Student: The target is a CENP-V/GFA domain-containing protein from Sulfurovum sp. FS06-10: MGSIIYAECECGYKKDRMLIGGGMANFNRRCNFPYYCDTCNAIIVHNAFIEPAYCTCGNLLVRYDNEDLSTKNPETRICFTWGANNQKLILTHNKYLCPECKKYGLEWSASGCWD

The starting nanobody, numbered sequentially along its chain, is: QVQLQESGGGLVQAGGSLRLSCAASERLSSLSMMGWFRQGPGKEREFAAAIMWSDGSTYYADSVKGRFTISRDNDKNTVYLQMNSLKPDDTAVYYCAAQLYRFDSSGKSVSNYFYWGQGTQVTVSS

Predicted complex (target, then binder):
Amino acid sequence: MGSIIYAECECGYKKDRMLIGGGMANFNRRCNFPYYCDTCNAIIVHNAFIEPAYCTCGNLLVRYDNEDLSTKNPETRICFTWGANNQKLILTHNKYLCPECKKYGLEWSASGCWD
Amino acid sequence: QVQLQESGGGLVQAGGSLRLSCAASERLSSLSMMGWFRQGPGKEREFAAAIMWSDGSTYYADSVKGRFTISRDNDKNTVYLQMNSLKPDDTAVYYCAAQLYRFDSSGKSVSNYFYWGQGTQVTVSS
């Protein structure tokens, strides 16, 4: 069971219904997470088991938990574990780099679950 | 933190049956999923079966479909795996797994953690 999340920036950028993680049946093959495409100015949901990560535009993606993509506030907002070793994937209450305006105003929120 | 305790593993001849049990240390919410994974010698831990706590929907890996049945007892916070027509290839450590989805509407935050039992050995002799 994965999480449904969305992101909003005060500039008006939004991305809804991002399906994060995955189902138990794909435990070894899929773990979805948000990535940044600097070229497309977009959040791209990509499988974290596939590295390096490329956008359909051909350019390299950066995973949104990269330190360069947020301000420093350690309080978690989206937190889950995956894999036999319970690796943690975390998005915090930080302000994140908005792909549209390039300012640190993007925030993550949870809205439901998926399978 | 929920704790998971498996039981029912052992040695069985091919064609035989076993029933695994897994008890959770606390009451599971409707947004929980419980299931079984298995890890054979030298292999990755792989999905076998799961049950959604809210409605009892079941999911099976193709390799066990038709031979294994997952069930639950909500009152006992327990999941069962009935394993029939066992094959030597079913030899593995069987891990109980729970995925607890916890949503905090005030902070619009989520934790979605896997919890693992310690595993129980199932050995199927030819």
């Amino acid at each position: 069971m994965g999480s449904i999340i969305y992101a909003e920036c005060e500039c008006g950028y939004k991305k809804d219904r991002m399906l994060i993680g995955g189902g138990m049946a794909n435990f070894n093959r899929r773990c979805n997470f948000p990535y940044y495409c600097d070229t497309c100015n977009a959040i791209i949901v990509h499988n974290a088991f596939i590295e390096p990560a490329y956008c359909t535009c051909g350019n390299l993606l950066v995973r949104y938990d990269n330190e360069d993509l947020s301000t420093k506030n350690p309080e978690t907002r989206i937190c889950f574990t995956w894999g036999a070793n319970n690796q943690k994937l975390i998005l915090t209450h930080n302000k994140y780099l908005c792909p549209e305006c390039k300012k640190y105003g993007l925030e993550w929120s949870a809205s439901g679950c998926w399978d | 933190q929920v704790q998971l305790q498996e039981s029912g593993g052992g040695l069985v001849q091919a064609g035989g049956s076993l029933r695994l049990s897994c008890a959770a240390s606390e009451r599971l919410s409707s947004l929980s999923m419980m299931g079984w994974f298995r890890q054979g010698p030298g292999k990755e831990r792989e999905f076998a079966a799961a049950i959604m706590w809210s409605d009892g929907s079941t999911y099976y890996a193709d390799s066990v479909k038709g031979r294994f049945t997952i069930s639950r007892d909500n009152d006992k916070n327990t999941v069962y795996l009935q394993m029939n027509s066992l094959k030597p290839d079913d030899t593995a450590v069987y891990y109980c797994a729970a995925q607890l989805y916890r949503f905090d509407s005030s902070g619009k935050s989520v934790s979605n953690y896997f919890y693992w039992g310690q595993g129980t050995q199932v050995t199927v002799s030819s």

Tutor: Every structure and binding effect here comes from a prediction model, not from measurement.

Student: What does Y101F/S109D do?

Tutor: Predicted affinity is lower. In CDR3, Tyr101 lay against target Met1, Ser3, Gly112 and Cys113 and hydrogen-bonded to the Gly112 backbone, while Ser109 touched target Arg77. Phenylalanine lacks tyrosine's hydroxyl and aspartate adds charge, but the variant cannot be placed reliably, so the cause stays open.

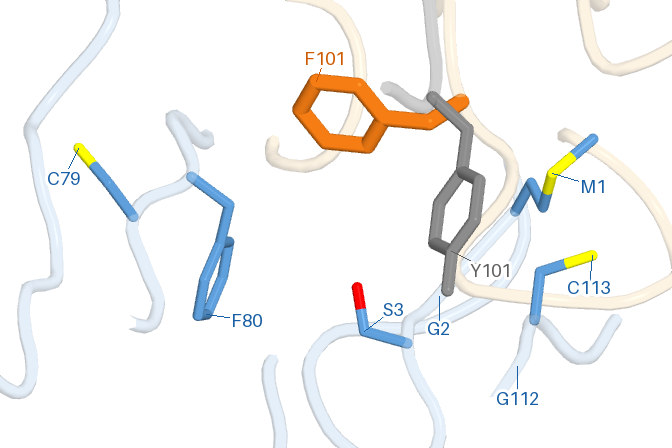
Y101F overlaid on the earlier pose near target Met1, Ser3 and Gly112, with the old side chain gray, the new orange and target residues blue. Dashes in these pictures mark polar contacts in a single prediction; some don't hold up in repeat predictions, and the text doesn't count them.

Student: And F114N, further along CDR3?

Tutor: The modelled interface deteriorates. Phe114 nestled among target Met24, Phe27 and Trp82, a hydrophobic patch that a small polar asparagine probably covers poorly. The new pose is too uncertain to read.

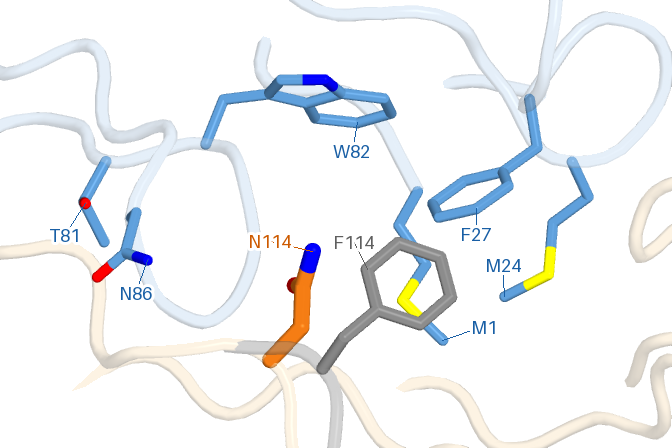
F114N with target Met24, Phe27 and Trp82.

Student: What about Y59W/S111D/F114Y?

Tutor: Predicted affinity is about unchanged, so the starting design remains the current lead. Tyr114 keeps the ring's packing and adds a hydrogen bond to the target's Met1 backbone. Binder positions 59 and 111 only graze the target, before and after.

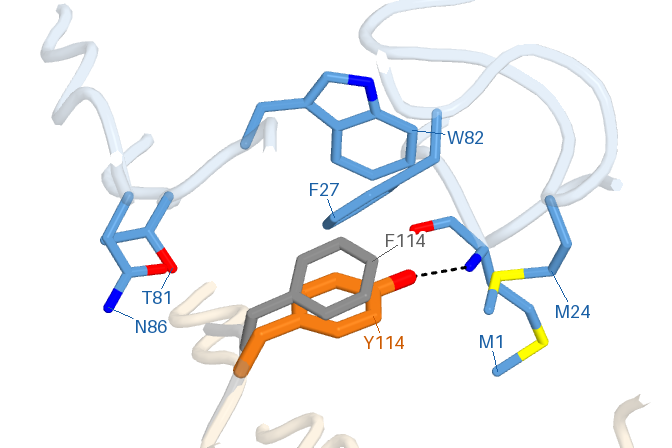
F114Y with target Met1, Met24, Phe27 and Trp82.

Student: How does Y101L/S111T fare?

Tutor: The modelled interface improves, making this the current lead. Leu101 retains target Met1 and Cys113 but gives up the hydrogen bond to Gly112, which therefore looks dispensable. Binder Thr111 hardly reaches target Cys79, and binder Phe103 gains contact with target Ser111. Neither edit can be credited alone.

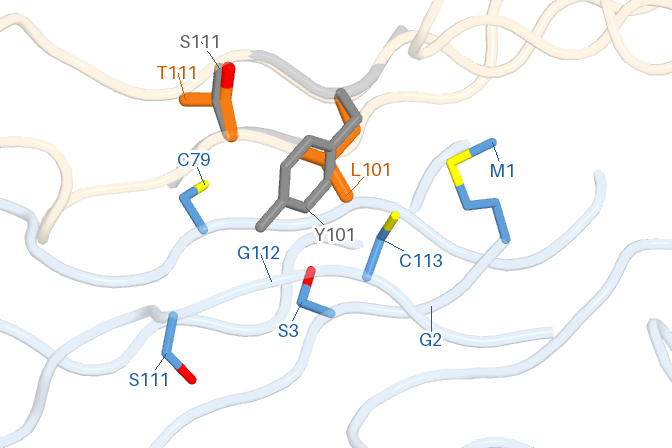
Y101L/S111T with target Met1, Cys79 and Cys113.

Student: What happens with N112M?

Tutor: It is expected to be a weaker binder. Asn112 in CDR3 hydrogen-bonded to target Ser3 and the Met1 backbone. Methionine instead packs against target Met1, Gly2, Phe80 and Trp82, and loses the backbone pairing with Cys79. Added packing apparently cannot replace those polar links.

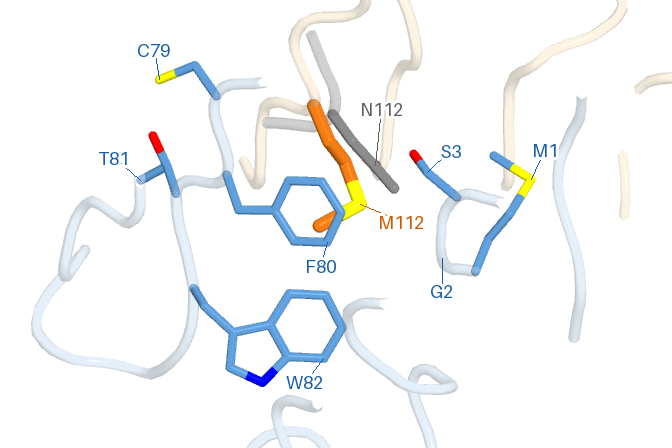
N112M with target Met1, Ser3, Phe80 and Trp82.

Student: And L101Y/V110A?

Tutor: By the model, it is far less likely to bind. Leu101 touched target Met1 and Cys113, while Val110 paired with the target backbone at Arg77 and Cys79 and packed against Ile78 and Ala110. No dependable pose emerges to show whether restoring tyrosine or shrinking valine is responsible.

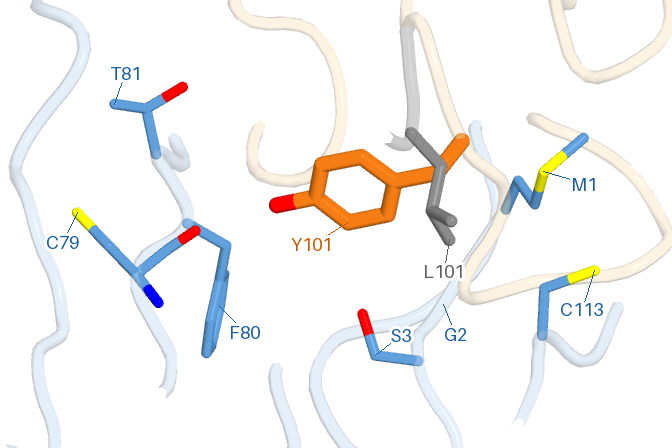
L101Y overlaid on the earlier pose near target Met1 and Cys113.

Student: What does Y113E do?

Tutor: Predicted affinity is higher, and this becomes the current lead. Tyr113 in CDR3 rested on the target strand from Cys79 to Thr81. Glutamate trades that for a salt bridge with target Lys88, suggesting that a complementary charge is worth more here than a ring.

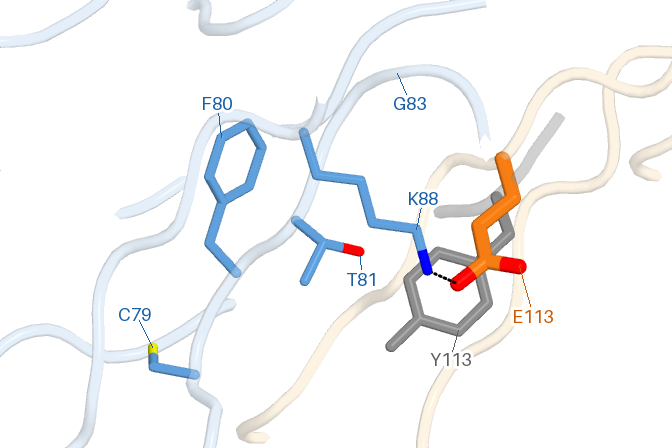
Y113E with target Cys79, Phe80, Thr81 and Lys88.

Student: How about L31Y/Q99M/L101F?

Tutor: The modelled interface deteriorates sharply. Tyr31 in CDR1 reaches target Cys113, and Phe101 keeps leucine's partners. However, Gln99 in CDR3 hydrogen-bonded to the target backbone at Met1, Gly22 and Met24, whereas methionine only packs. That loss is a plausible cause, though not an isolated one.

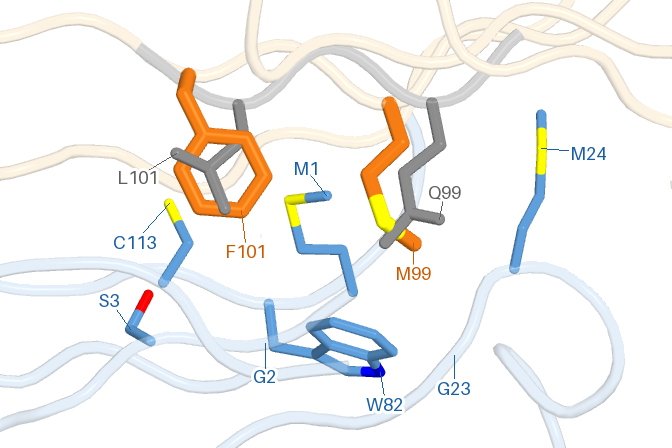
Q99M/L101F with target Met1, Met24, Trp82 and Cys113.

Student: What about V110G?

Tutor: Predicted affinity holds roughly level, and the edit is not kept. Valine's packing against target Phe80 and Ala110 disappears, but glycine still pairs with the target backbone, at Arg77 and Cys79 instead of Cys79 and Thr81. In this background, the main chain seems to matter most.

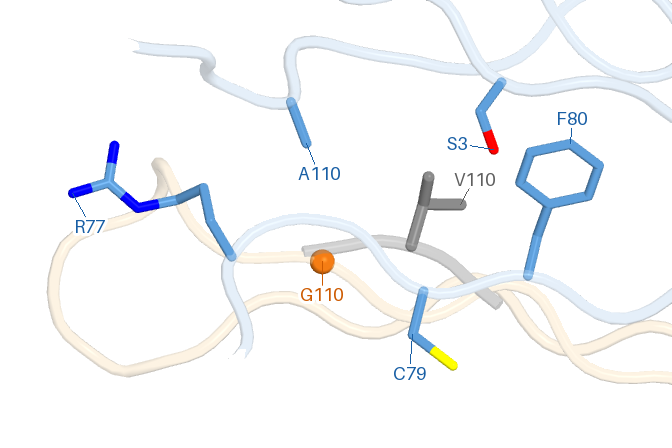
V110G with target Arg77, Cys79, Phe80 and Ala110.

Student: And L101P?

Tutor: This variant is less likely to bind, by the model. Proline keeps target Cys113 but loses Met1. Its shorter reach and restricted backbone may both suit this position poorly.

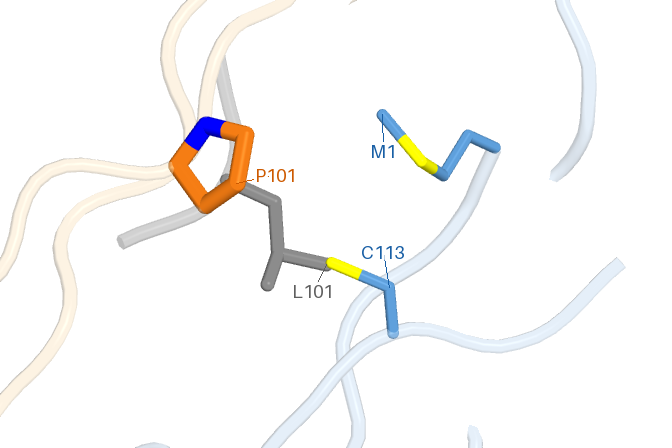
L101P with target Met1 and Cys113, the old binder overlaid on the new pose.

Student: What follows from F103K?

Tutor: Predicted affinity drops. Phe103 in CDR3 covered target Ala110 and Gly112, while lysine finds no lasting partner, and binder Lys108 loses its backbone pairing with target Ala110. A flat ring probably suits these small residues better than a flexible, charged chain.

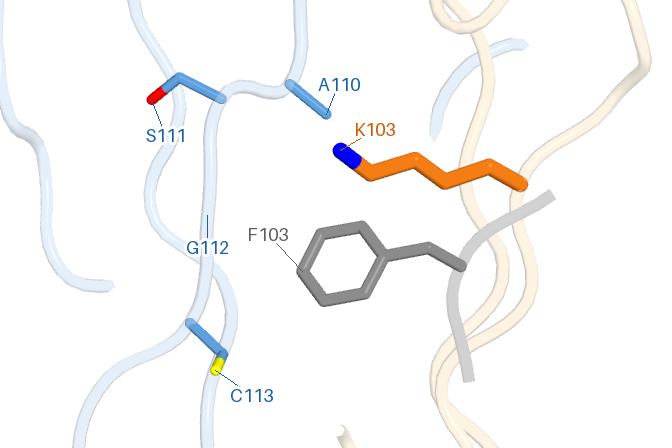
F103K with target Ala110, Ser111 and Gly112.

Student: How does A98G fare?

Tutor: A weaker binder is expected. Ala98, at the base of CDR3, only brushed target Met24. Glycine makes no stable contact, and binder Leu101 loses target Met1, perhaps because the loop becomes looser.

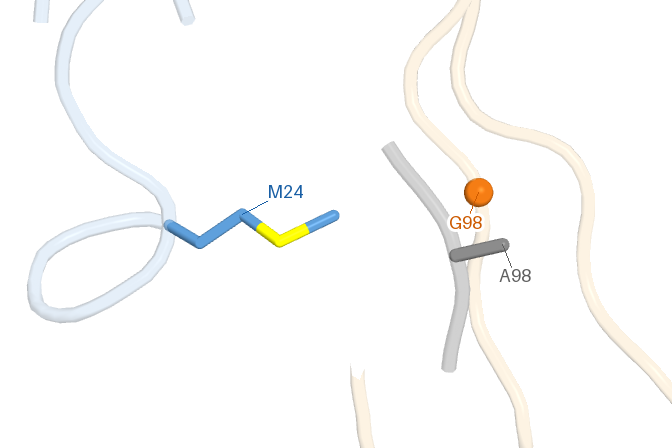
A98G with target Met24.

Student: And Q99I/F114I?

Tutor: Predicted affinity is much lower. Ile99 touches target Met24 but lacks glutamine's hydrogen bonds. Ile114 keeps only target Phe27, losing Met24, Trp82 and the backbone pairing with Gly83. Either loss could matter.

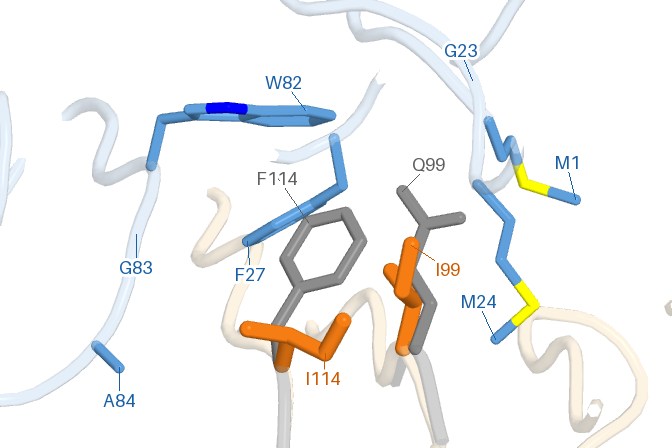
Q99I/F114I with target Met1, Met24, Phe27 and Trp82.

Student: What about M34L/G35V in CDR1?

Tutor: The modelled interface deteriorates. Both original residues were barely within reach of target Met24. Leu34 has no consistent contact, and Val35 now packs against Met24 while framework Phe37 loses it. The extra bulk may displace an existing contact.

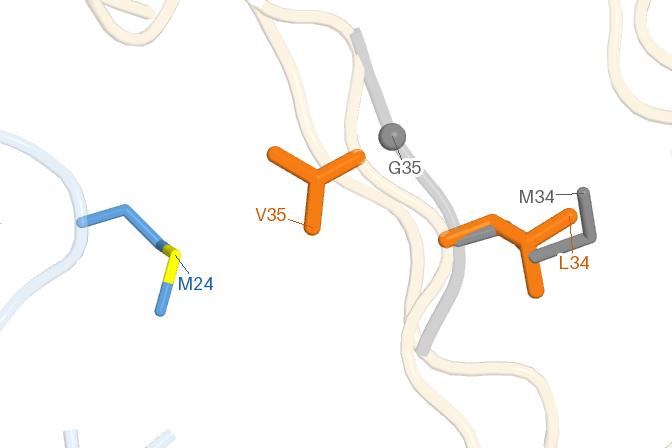
M34L/G35V with target Met24, the old binder overlaid on the new pose.

Student: What does Q99E/K108N do?

Tutor: It is expected to be a much weaker binder. Glu99 touches target Met1 without glutamine's hydrogen bonds, plausibly because a carboxylate cannot donate to backbone carbonyls. Asn108 also loses lysine's backbone pairing with target Ala110, so the blame cannot be assigned.

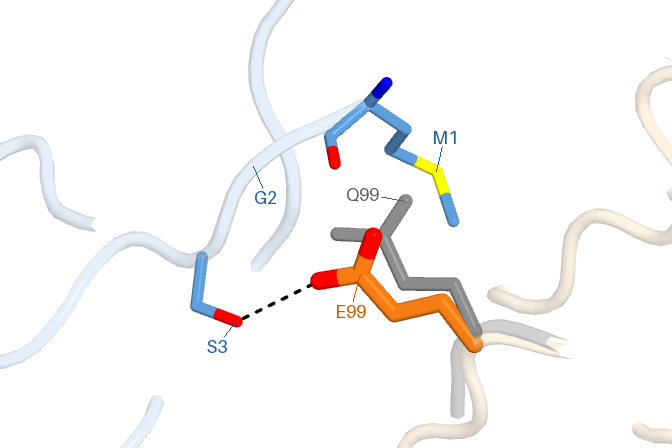
Q99E with target Met1, Gly2 and Ser3, the old binder overlaid on the new pose.

Student: And M33E?

Tutor: The model makes it more likely to bind, so it becomes the current lead. Met33 in CDR1 only skimmed target Met1 and Met24. Glutamate hydrogen-bonds to the Met1 backbone and packs against Met24, which binder Ala97 now touches too. A hydrogen-bond acceptor seems well placed here.

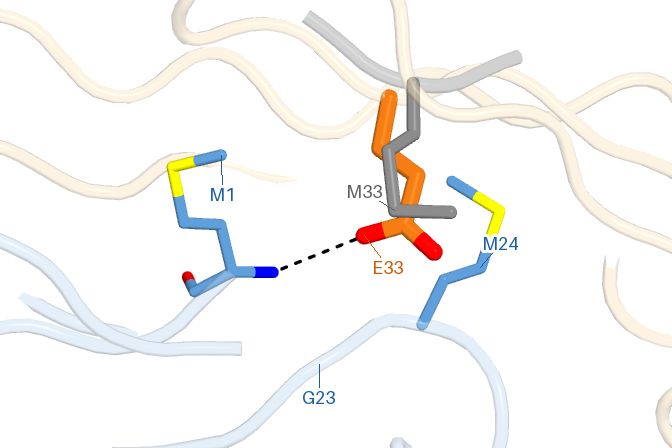
M33E with target Met1, Gly23 and Met24.

Student: How does S109H turn out?

Tutor: Predicted affinity falls steeply. Binder Ser109 hydrogen-bonded to target His93 and the Ile78 backbone, and touched Cys79. Histidine engages target Thr76 instead, while binder Gln99 loses its bonds to target Gly22 and Met24, and binder Glu33 nears the like-charged target Asp115. The larger side chain probably shifts the whole fit.

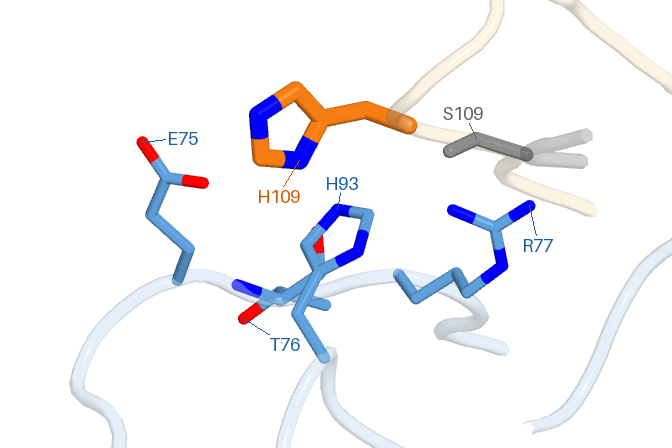
S109H with target Thr76, Arg77 and His93, the old binder overlaid on the new pose.

Student: What about L31I/S57R/G107S?

Tutor: The modelled interface improves, and this becomes the current lead. Ser57 in CDR2 had no regular partner, whereas arginine forms a salt bridge with target Asp115. Ser107 hydrogen-bonds through its backbone to target His93, and Ile31 loses leucine's marginal contacts. The new polar links may outweigh hydrogen bonds lost at binder positions 99, 109 and 112, but no edit is isolated.

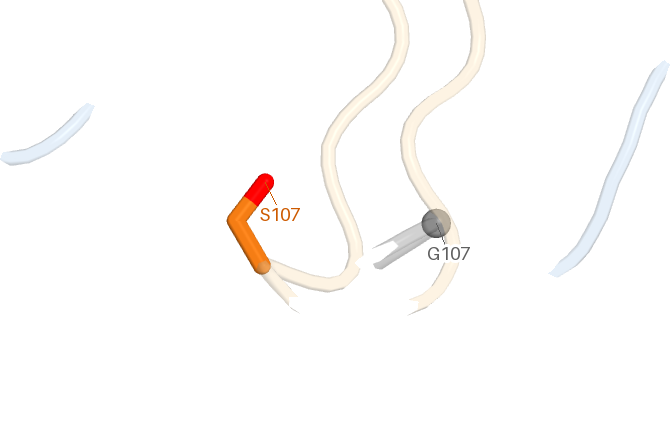
G107S, the old binder overlaid on the new pose, with no target residue near enough to draw.

Student: Which design is best overall?

Tutor: That one, carrying L31I/M33E/S57R/Y101L/G107S/S111T/Y113E. Its predicted affinity is far higher than the starting design's, and its interface is confidently modelled: QVQLQESGGGLVQAGGSLRLSCAASERLSSISEMGWFRQGPGKEREFAAAIMWSDGRTYYADSVKGRFTISRDNDKNTVYLQMNSLKPDDTAVYYCAAQLLRFDSSSKSVTNEFYWGQGTQVTVSS

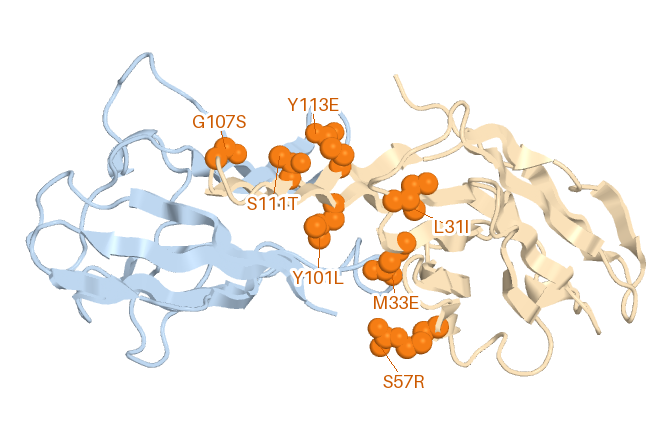
The final complex, with the target pale blue, the binder pale orange and side chains that differ from the start as orange spheres.

Student: So what does this target want from a binder?

Tutor: The predictions favor a CDR3 that pairs backbones with the target's strands, through binder positions 108, 110, 112 and 114. They favor an aromatic at 114 against target Phe27 and Trp82, Phe103 over target Ala110 and Gly112, and leucine at 101 against target Met1 and Cys113. Target Met24 is cradled by binder residues including Phe37 and Ala97.

Among polar groups, they favor Gln99 and Glu33 at the target's Met1 backbone, Asn112 at target Ser3, and a small serine at 109. Glu113 complements target Lys88, and Arg57 complements target Asp115, though its support comes from a combined variant.

They disfavor methionine at 112, histidine at 109, lysine at 103, proline at 101, glycine at 98 and asparagine at 114. Replacing Gln99 or adding bulk at 35 also looks risky, although those edits never appear alone.